Target, a DUF1795 domain-containing protein from Methylobacterium: MPMSRSSRGGLPILVTGMLLCGPASAGSPVQHYSNDRFGFSVDLPAELIAEPPPDNGDGQAFHAPDNTLRVTVSGLNNALDQTLTDFIASDRARCRHQPPDYLLERPDRIVFSCMTADGILYQKTIRSGRGTDTAFVSLRIRYPASEKARWQAAVVTASNTFRILASARER

Starting binder, a nanobody: QLQLVESGGGLVQAGGSMRLSCAASGFRWFEVMGWHRQAPGKQRELVAKISDDGTSYDDSVKGRFTISRDNTKNTVYLQMNSLKVEDTAVYYCAAVAYRGGFSHSYWGQGTQVTVSS

Structure prediction before any mutation:
Amino acid sequence: MPMSRSSRGGLPILVTGMLLCGPASAGSPVQHYSNDRFGFSVDLPAELIAEPPPDNGDGQAFHAPDNTLRVTVSGLNNALDQTLTDFIASDRARCRHQPPDYLLERPDRIVFSCMTADGILYQKTIRSGRGTDTAFVSLRIRYPASEKARWQAAVVTASNTFRILASARER
Amino acid sequence: QLQLVESGGGLVQAGGSMRLSCAASGFRWFEVMGWHRQAPGKQRELVAKISDDGTSYDDSVKGRFTISRDNTKNTVYLQMNSLKVEDTAVYYCAAVAYRGGFSHSYWGQGTQVTVSS
């Protein structure tokens, strides 16, 4: 999945008419997840089922009813002064081949996608904060290679909407 | 549940040495592990960390402290040499482990190190 376009939310919709009828719904329904502790949000397919929260994790896991998609979103305080590369190393090591099939590196984020033993992994991790108050927030999506065409739009939507909220940047 | 238990703290004279241990239970491996300390009236600060990619140290302890680990015992150590009064603090073990699709951070309850002149 290319990340060369960094638009989050797309171009403004041009309203050419002043009709007061609501627009027809054109896309797949989404649900909005927001994490107040780490200050991030994401839009995911509405059909996904939330799993019980992890013990000490700060996040949420979701799966499709037929288990062909699994998504985790999470935050972690950078208590051990890791770089982005250090933080994602164990996830990246799951790729069958190095380097990953897709890799985008920016100063505050890394995105990669690859085939693993369990199917395709797509991961976007963003570093937030500065100095000793940094944190990492991660979007991890897993699905079988045979389901790529089905889930590609959802992956793009989740990636484009996965962002740090303004309140988290001020902490 | 992963549990971190520090040991090895106590009273030591300046110039002396001490080794702290942090035993982990509930998991077989850490991605990264380290030691923080908090002196009275001060903020908690990272002292040393260790991962598969190597070690790093705060400038105030470089050359005096050494972090190491024994993966067969699931234990990390902090060897502290040439101790100074300003090394007096509660030392906390911290670790990051990947579990269930998430990275998790864990903290021990701390062990007191007191360096007397």

The site spans target strands carrying Thr72, Ser74 and Leu76, loops around Pro54 and Leu80, and a helix bearing Phe87, Ser90 and Asp91. The binder meets it largely through its CDR3 loop, helped by CDR1, CDR2 and the framework. Numbering is sequential along each chain. All structures and binding effects here are computed, not measured. Each step mutates the reference, the best design so far, and is compared with it.

With S105N, is the binder predicted to hold the target more firmly? Yes, far more firmly. In CDR3, Ser105 only grazes target Leu76, whereas asparagine packs against it and hydrogen-bonds to the backbone of target Asn77. The longer amide probably reaches a partner that serine cannot. This variant becomes the reference.

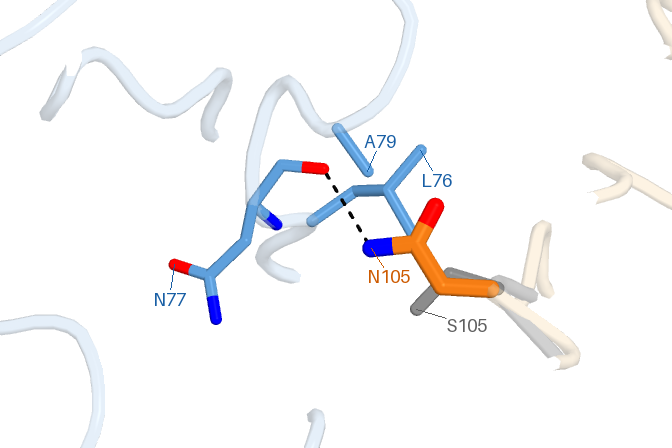
S105N beside target Leu76, Asn77 and Ala79, with the old side chain gray, the new one orange and target residues blue. Throughout, dashed lines are the polar contacts of just the one model drawn; a bond that most other predictions lack is treated as absent in the text.

Will F102M let the binder engage the target more strongly? Yes, the prediction is stronger binding. In CDR3, methionine keeps phenylalanine's contacts with target Gly59, Thr72 and Ser74 but gives up Pro54, Gln60 and Ala61. A flexible chain may fit these strands better than a rigid ring. The mutation is carried forward.

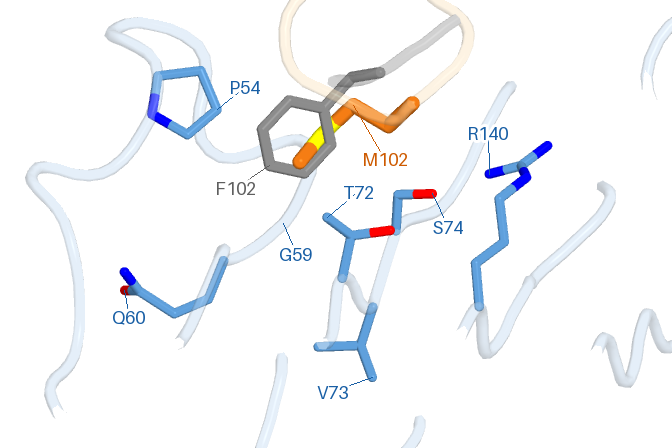
F102M among target Pro54, Gly59, Thr72 and Ser74.

Is the E31D, V96P and G101S variant a gain, a loss or neutral? A large predicted loss. In the reference, CDR1 Glu31 hydrogen-bonds to target Ser90, while in CDR3 Val96 rests on target Leu76 and the Gly101 backbone bonds to target Thr72. The variant cannot be placed reliably. Adding proline or removing glycine could distort CDR3, but no single mutation can be blamed.

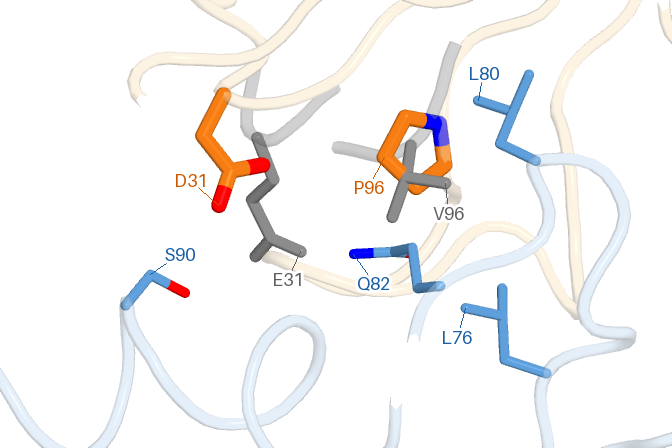
E31D and V96P laid onto the reference pose, near target Leu76 and Ser90.

What do S103L, H104F and N105L together do to affinity? They leave it about unchanged in the prediction. Leu103, like serine, lies against target Phe87. Phe104 keeps histidine's packing with target Pro54 and Asp58 but loses the hydrogen bond to Asp58, and Leu105 trades asparagine's contacts for target Ala79. New hydrogen bonds from binder Tyr98 to target Asp91 and Arg140 may compensate. The reference stays.

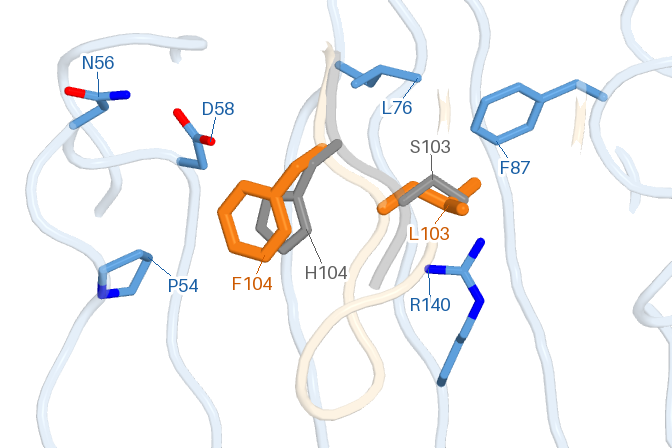
S103L and H104F with target Pro54, Asp58 and Phe87.

How would you characterise the outcome of D53S? Computed binding is essentially unchanged. In CDR2, Asp53 sits near the like-charged target Asp86, which serine hardly reaches. Removing that repulsion brings no clear benefit, suggesting it costs little, and the mutation is not kept.

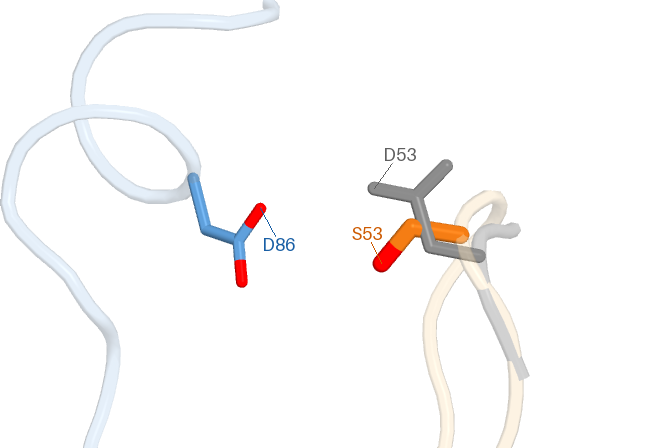
D53S next to target Asp86.

Would V96L give the binder a firmer hold? No, the modelled hold is about the same. Both side chains pack against target Leu76, so there seems to be room for either. Binder Ser103 gains a hydrogen bond to target Arg140, while binder His104 loses its bond to target Asp58. Valine stays.

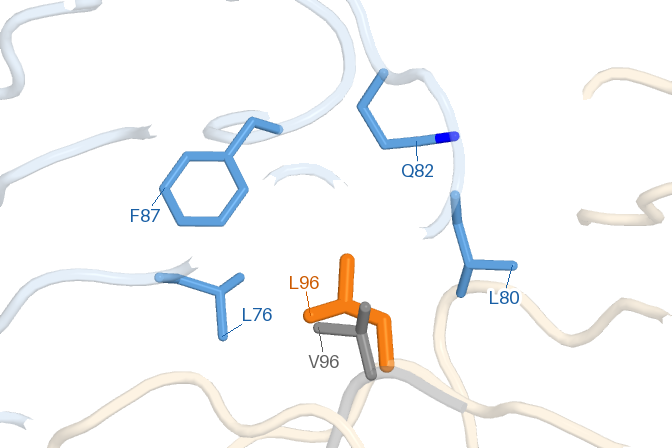
V96L with target Leu76, Leu80 and Phe87.

Will Y98E make the binder engage more strongly? No, it is expected to bind about as strongly. In CDR3, Tyr98 leans on target Arg140. Glutamate instead forms a salt bridge with target Arg94 but lies near the negative target Asp91, so attraction and repulsion may cancel. Tyrosine is retained.

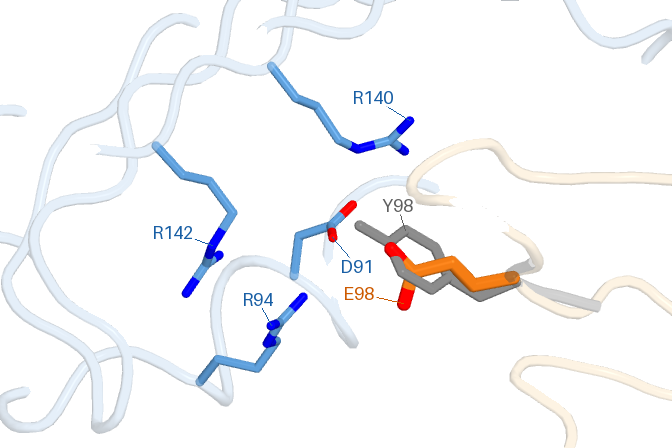
Y98E among target Asp91, Arg94, Arg140 and Arg142.

Does combining A94W, Y98D and S103I count as a gain, a loss or neutral? A large computed loss, with no dependable bound structure. In the reference, these CDR3 positions respectively brush target Leu80 and pack against target Arg140 and Phe87. Tryptophan might crowd the interface, and aspartate might repel target Asp91, but their effects cannot be separated.

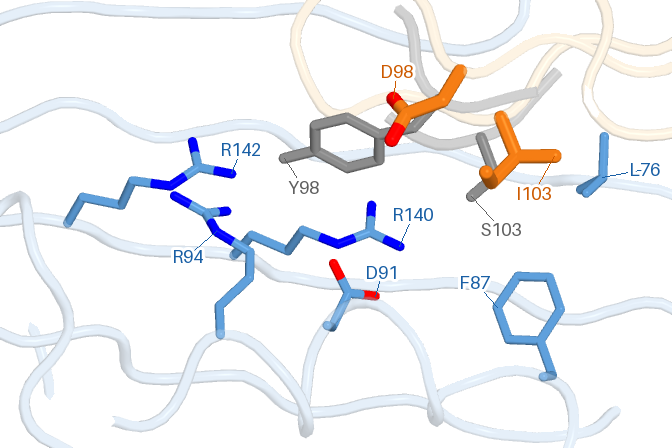
S103I and Y98D near target Phe87, Asp91 and Arg140.

What does H104Y do to affinity? It lowers predicted affinity. Histidine packs against target Pro54 and Asp58 and hydrogen-bonds to the latter, whereas tyrosine only skims target Pro54, Asn56 and Leu76. The larger ring apparently fits this loop poorly, and new backbone hydrogen bonds from binder Gly100 and Gly101 do not make up the difference.

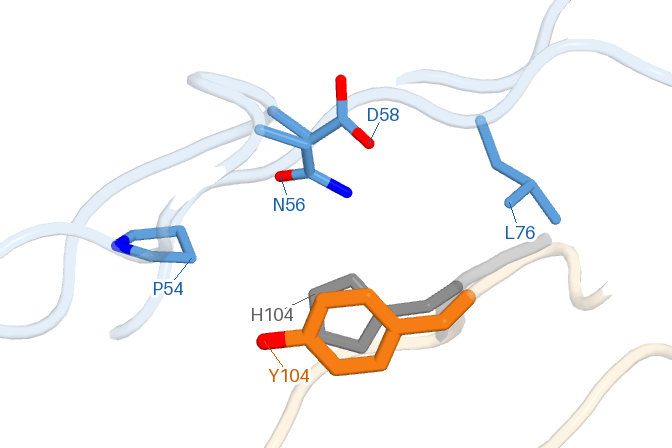
H104Y beside target Pro54, Asn56, Asp58 and Leu76.

How does binding fare with S103V? It is predicted to stay about level. Valine keeps serine's contact with target Phe87 and adds target Leu76, yet extra nonpolar packing here seems insufficient to improve the design. The reference stands.

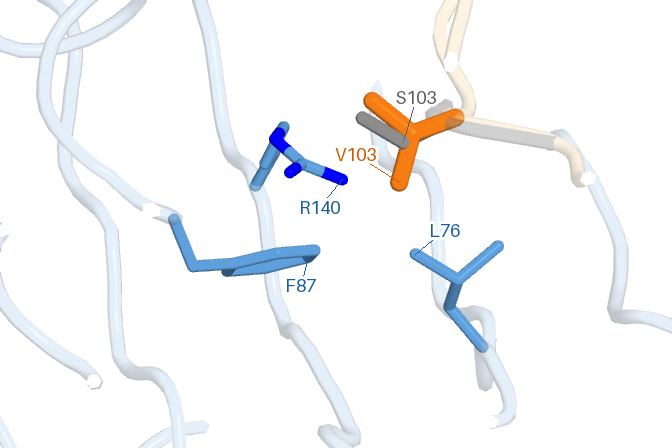
S103V with target Leu76, Phe87 and Arg140.

Would the binder hold on more firmly with G34N? No, far less firmly, according to the prediction. In CDR1, Gly34 scarcely meets target Leu80. Asparagine hydrogen-bonds to that residue's backbone, but binder Val32 loses its packing with target Leu80 and Gln82, as does binder His36 with target Ala79. New contacts along the target helix suggest that the added side chain shifts the binder.

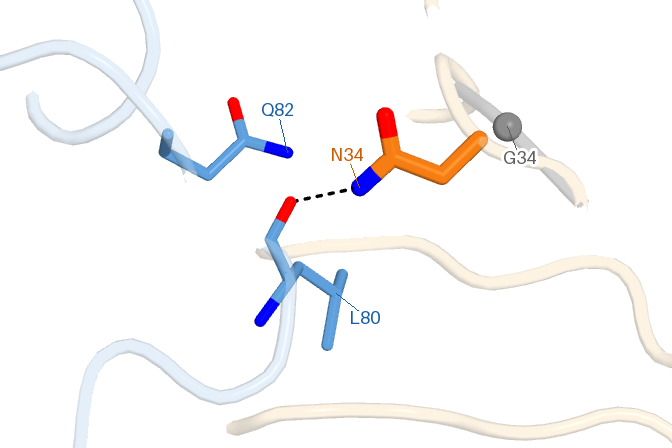
G34N near target Leu80 and Gln82, with the old binder laid onto the new pose.

Will A95P strengthen engagement? No, modelled binding is much weaker. Ala95, early in CDR3, makes only glancing contact with target Leu80, and the proline variant has no trustworthy pose. Contacts do not explain the drop, though proline may disrupt the backbone supporting the loop.

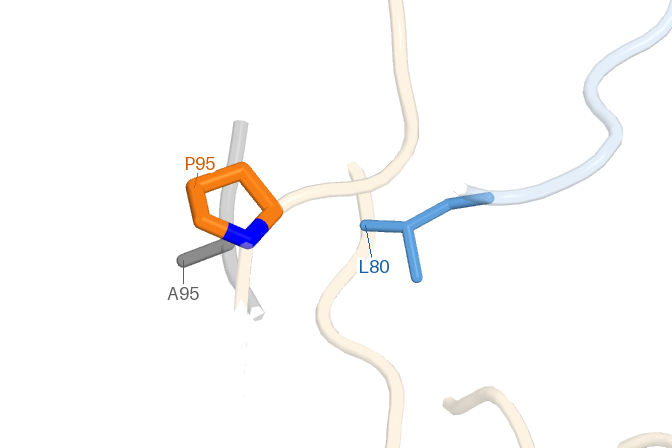
A95P laid onto the reference pose beside target Leu80.

Is N105H a gain, a loss or neutral? A large predicted loss, leaving the binder's placement uncertain. Asparagine packs against target Leu76 and bonds to the backbone of target Asn77. Histidine is also polar, but its rigid ring may be unable to fit the same space.

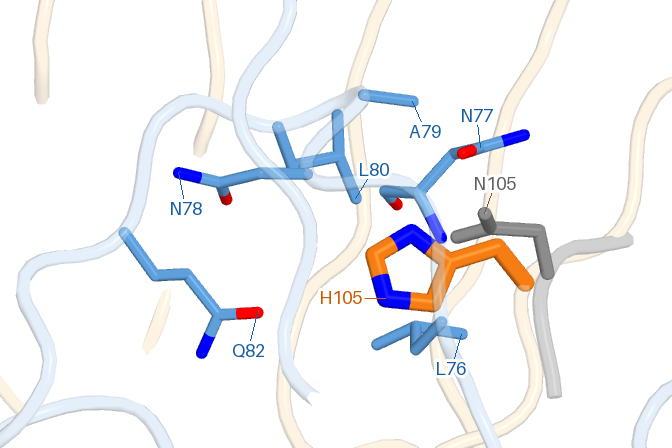
N105H laid onto the reference pose near target Leu76, Asn77 and Ala79.

What do W29D, A94V and S103R do to affinity? Together they raise predicted affinity. Where Ser103 packed only against target Phe87, arginine also lies along target Leu76, hydrogen-bonds to target Ser90 and the Phe87 backbone, and forms a salt bridge with target Asp91. Val94 packs against target Leu80, which alanine merely brushed. CDR1 position 29 makes no lasting contact either way. Arginine's long stem and charged tip plausibly suit this partly oily, partly acidic patch, but no variant isolates its effect. All three mutations enter the reference.

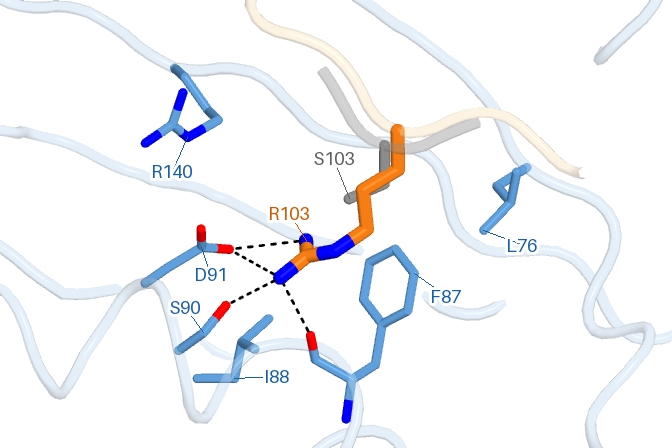
S103R among target Leu76, Phe87, Ser90 and Asp91.

How would you describe the outcome of E31S, V96M and N105S? Computed binding is impaired. Met96 extends valine's contact with target Leu76 to Leu80 and Phe87, but Ser31 loses the hydrogen bond to target Ser90, and Ser105 the one to target Asn77. These losses probably outweigh the added packing, consistent with the first step.

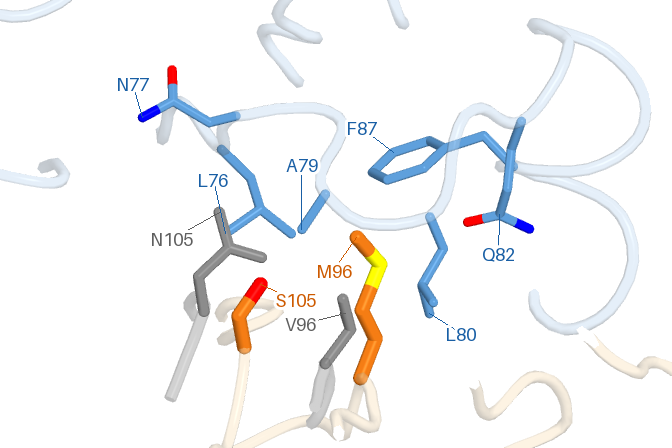
V96M and N105S with target Leu76, Asn77, Leu80 and Phe87.

Would G34W tighten the binder's hold? No, the expected hold is far weaker, and no reliable complex emerges. Glycine sits just within reach of target Leu80. Since asparagine also fares badly, there is probably little room here for a sizeable side chain.

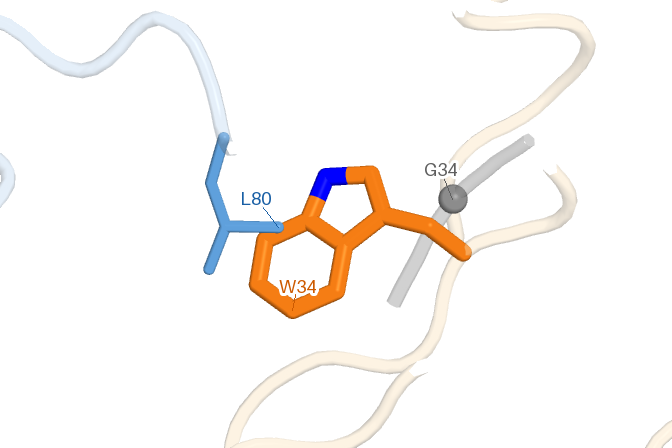
G34W laid onto the reference pose beside target Leu80.

The best design overall carries W29D, A94V, F102M, S103R and S105N, and is predicted to bind far better than the start: QLQLVESGGGLVQAGGSMRLSCAASGFRDFEVMGWHRQAPGKQRELVAKISDDGTSYDDSVKGRFTISRDNTKNTVYLQMNSLKVEDTAVYYCVAVAYRGGMRHNYWGQGTQVTVSS

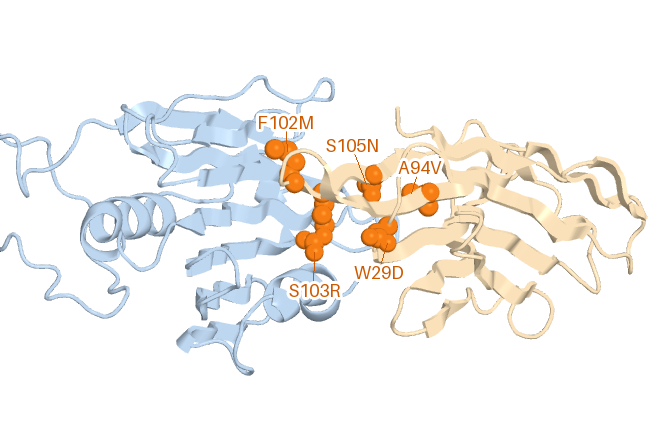
The final complex, with the target pale blue, the binder pale orange and side chains that differ from the start as orange spheres.

For this target, the predictions favor a CDR3 that combines packing with well-placed polar groups. The clearest preferences are binder Asn105, whose amide reaches the target backbone, and flexible Met102 against the strands. Binder His104 suits target Asp58, while Arg103 facing target Asp91 and Val94 against target Leu80 are supported only as part of a combination. Binder position 96 accepts valine or leucine against target Leu76, and binder His36 and Lys49 hydrogen-bond to the backbone of the target's Leu80 loop.

The predictions argue against enlarging binder Gly34, or placing proline at 95, tyrosine at 104, or histidine or serine at 105. Added nonpolar bulk at 96 or 103 brings no clear benefit alone. They favor side chains that fit the available space and preserve the surrounding hydrogen bonds.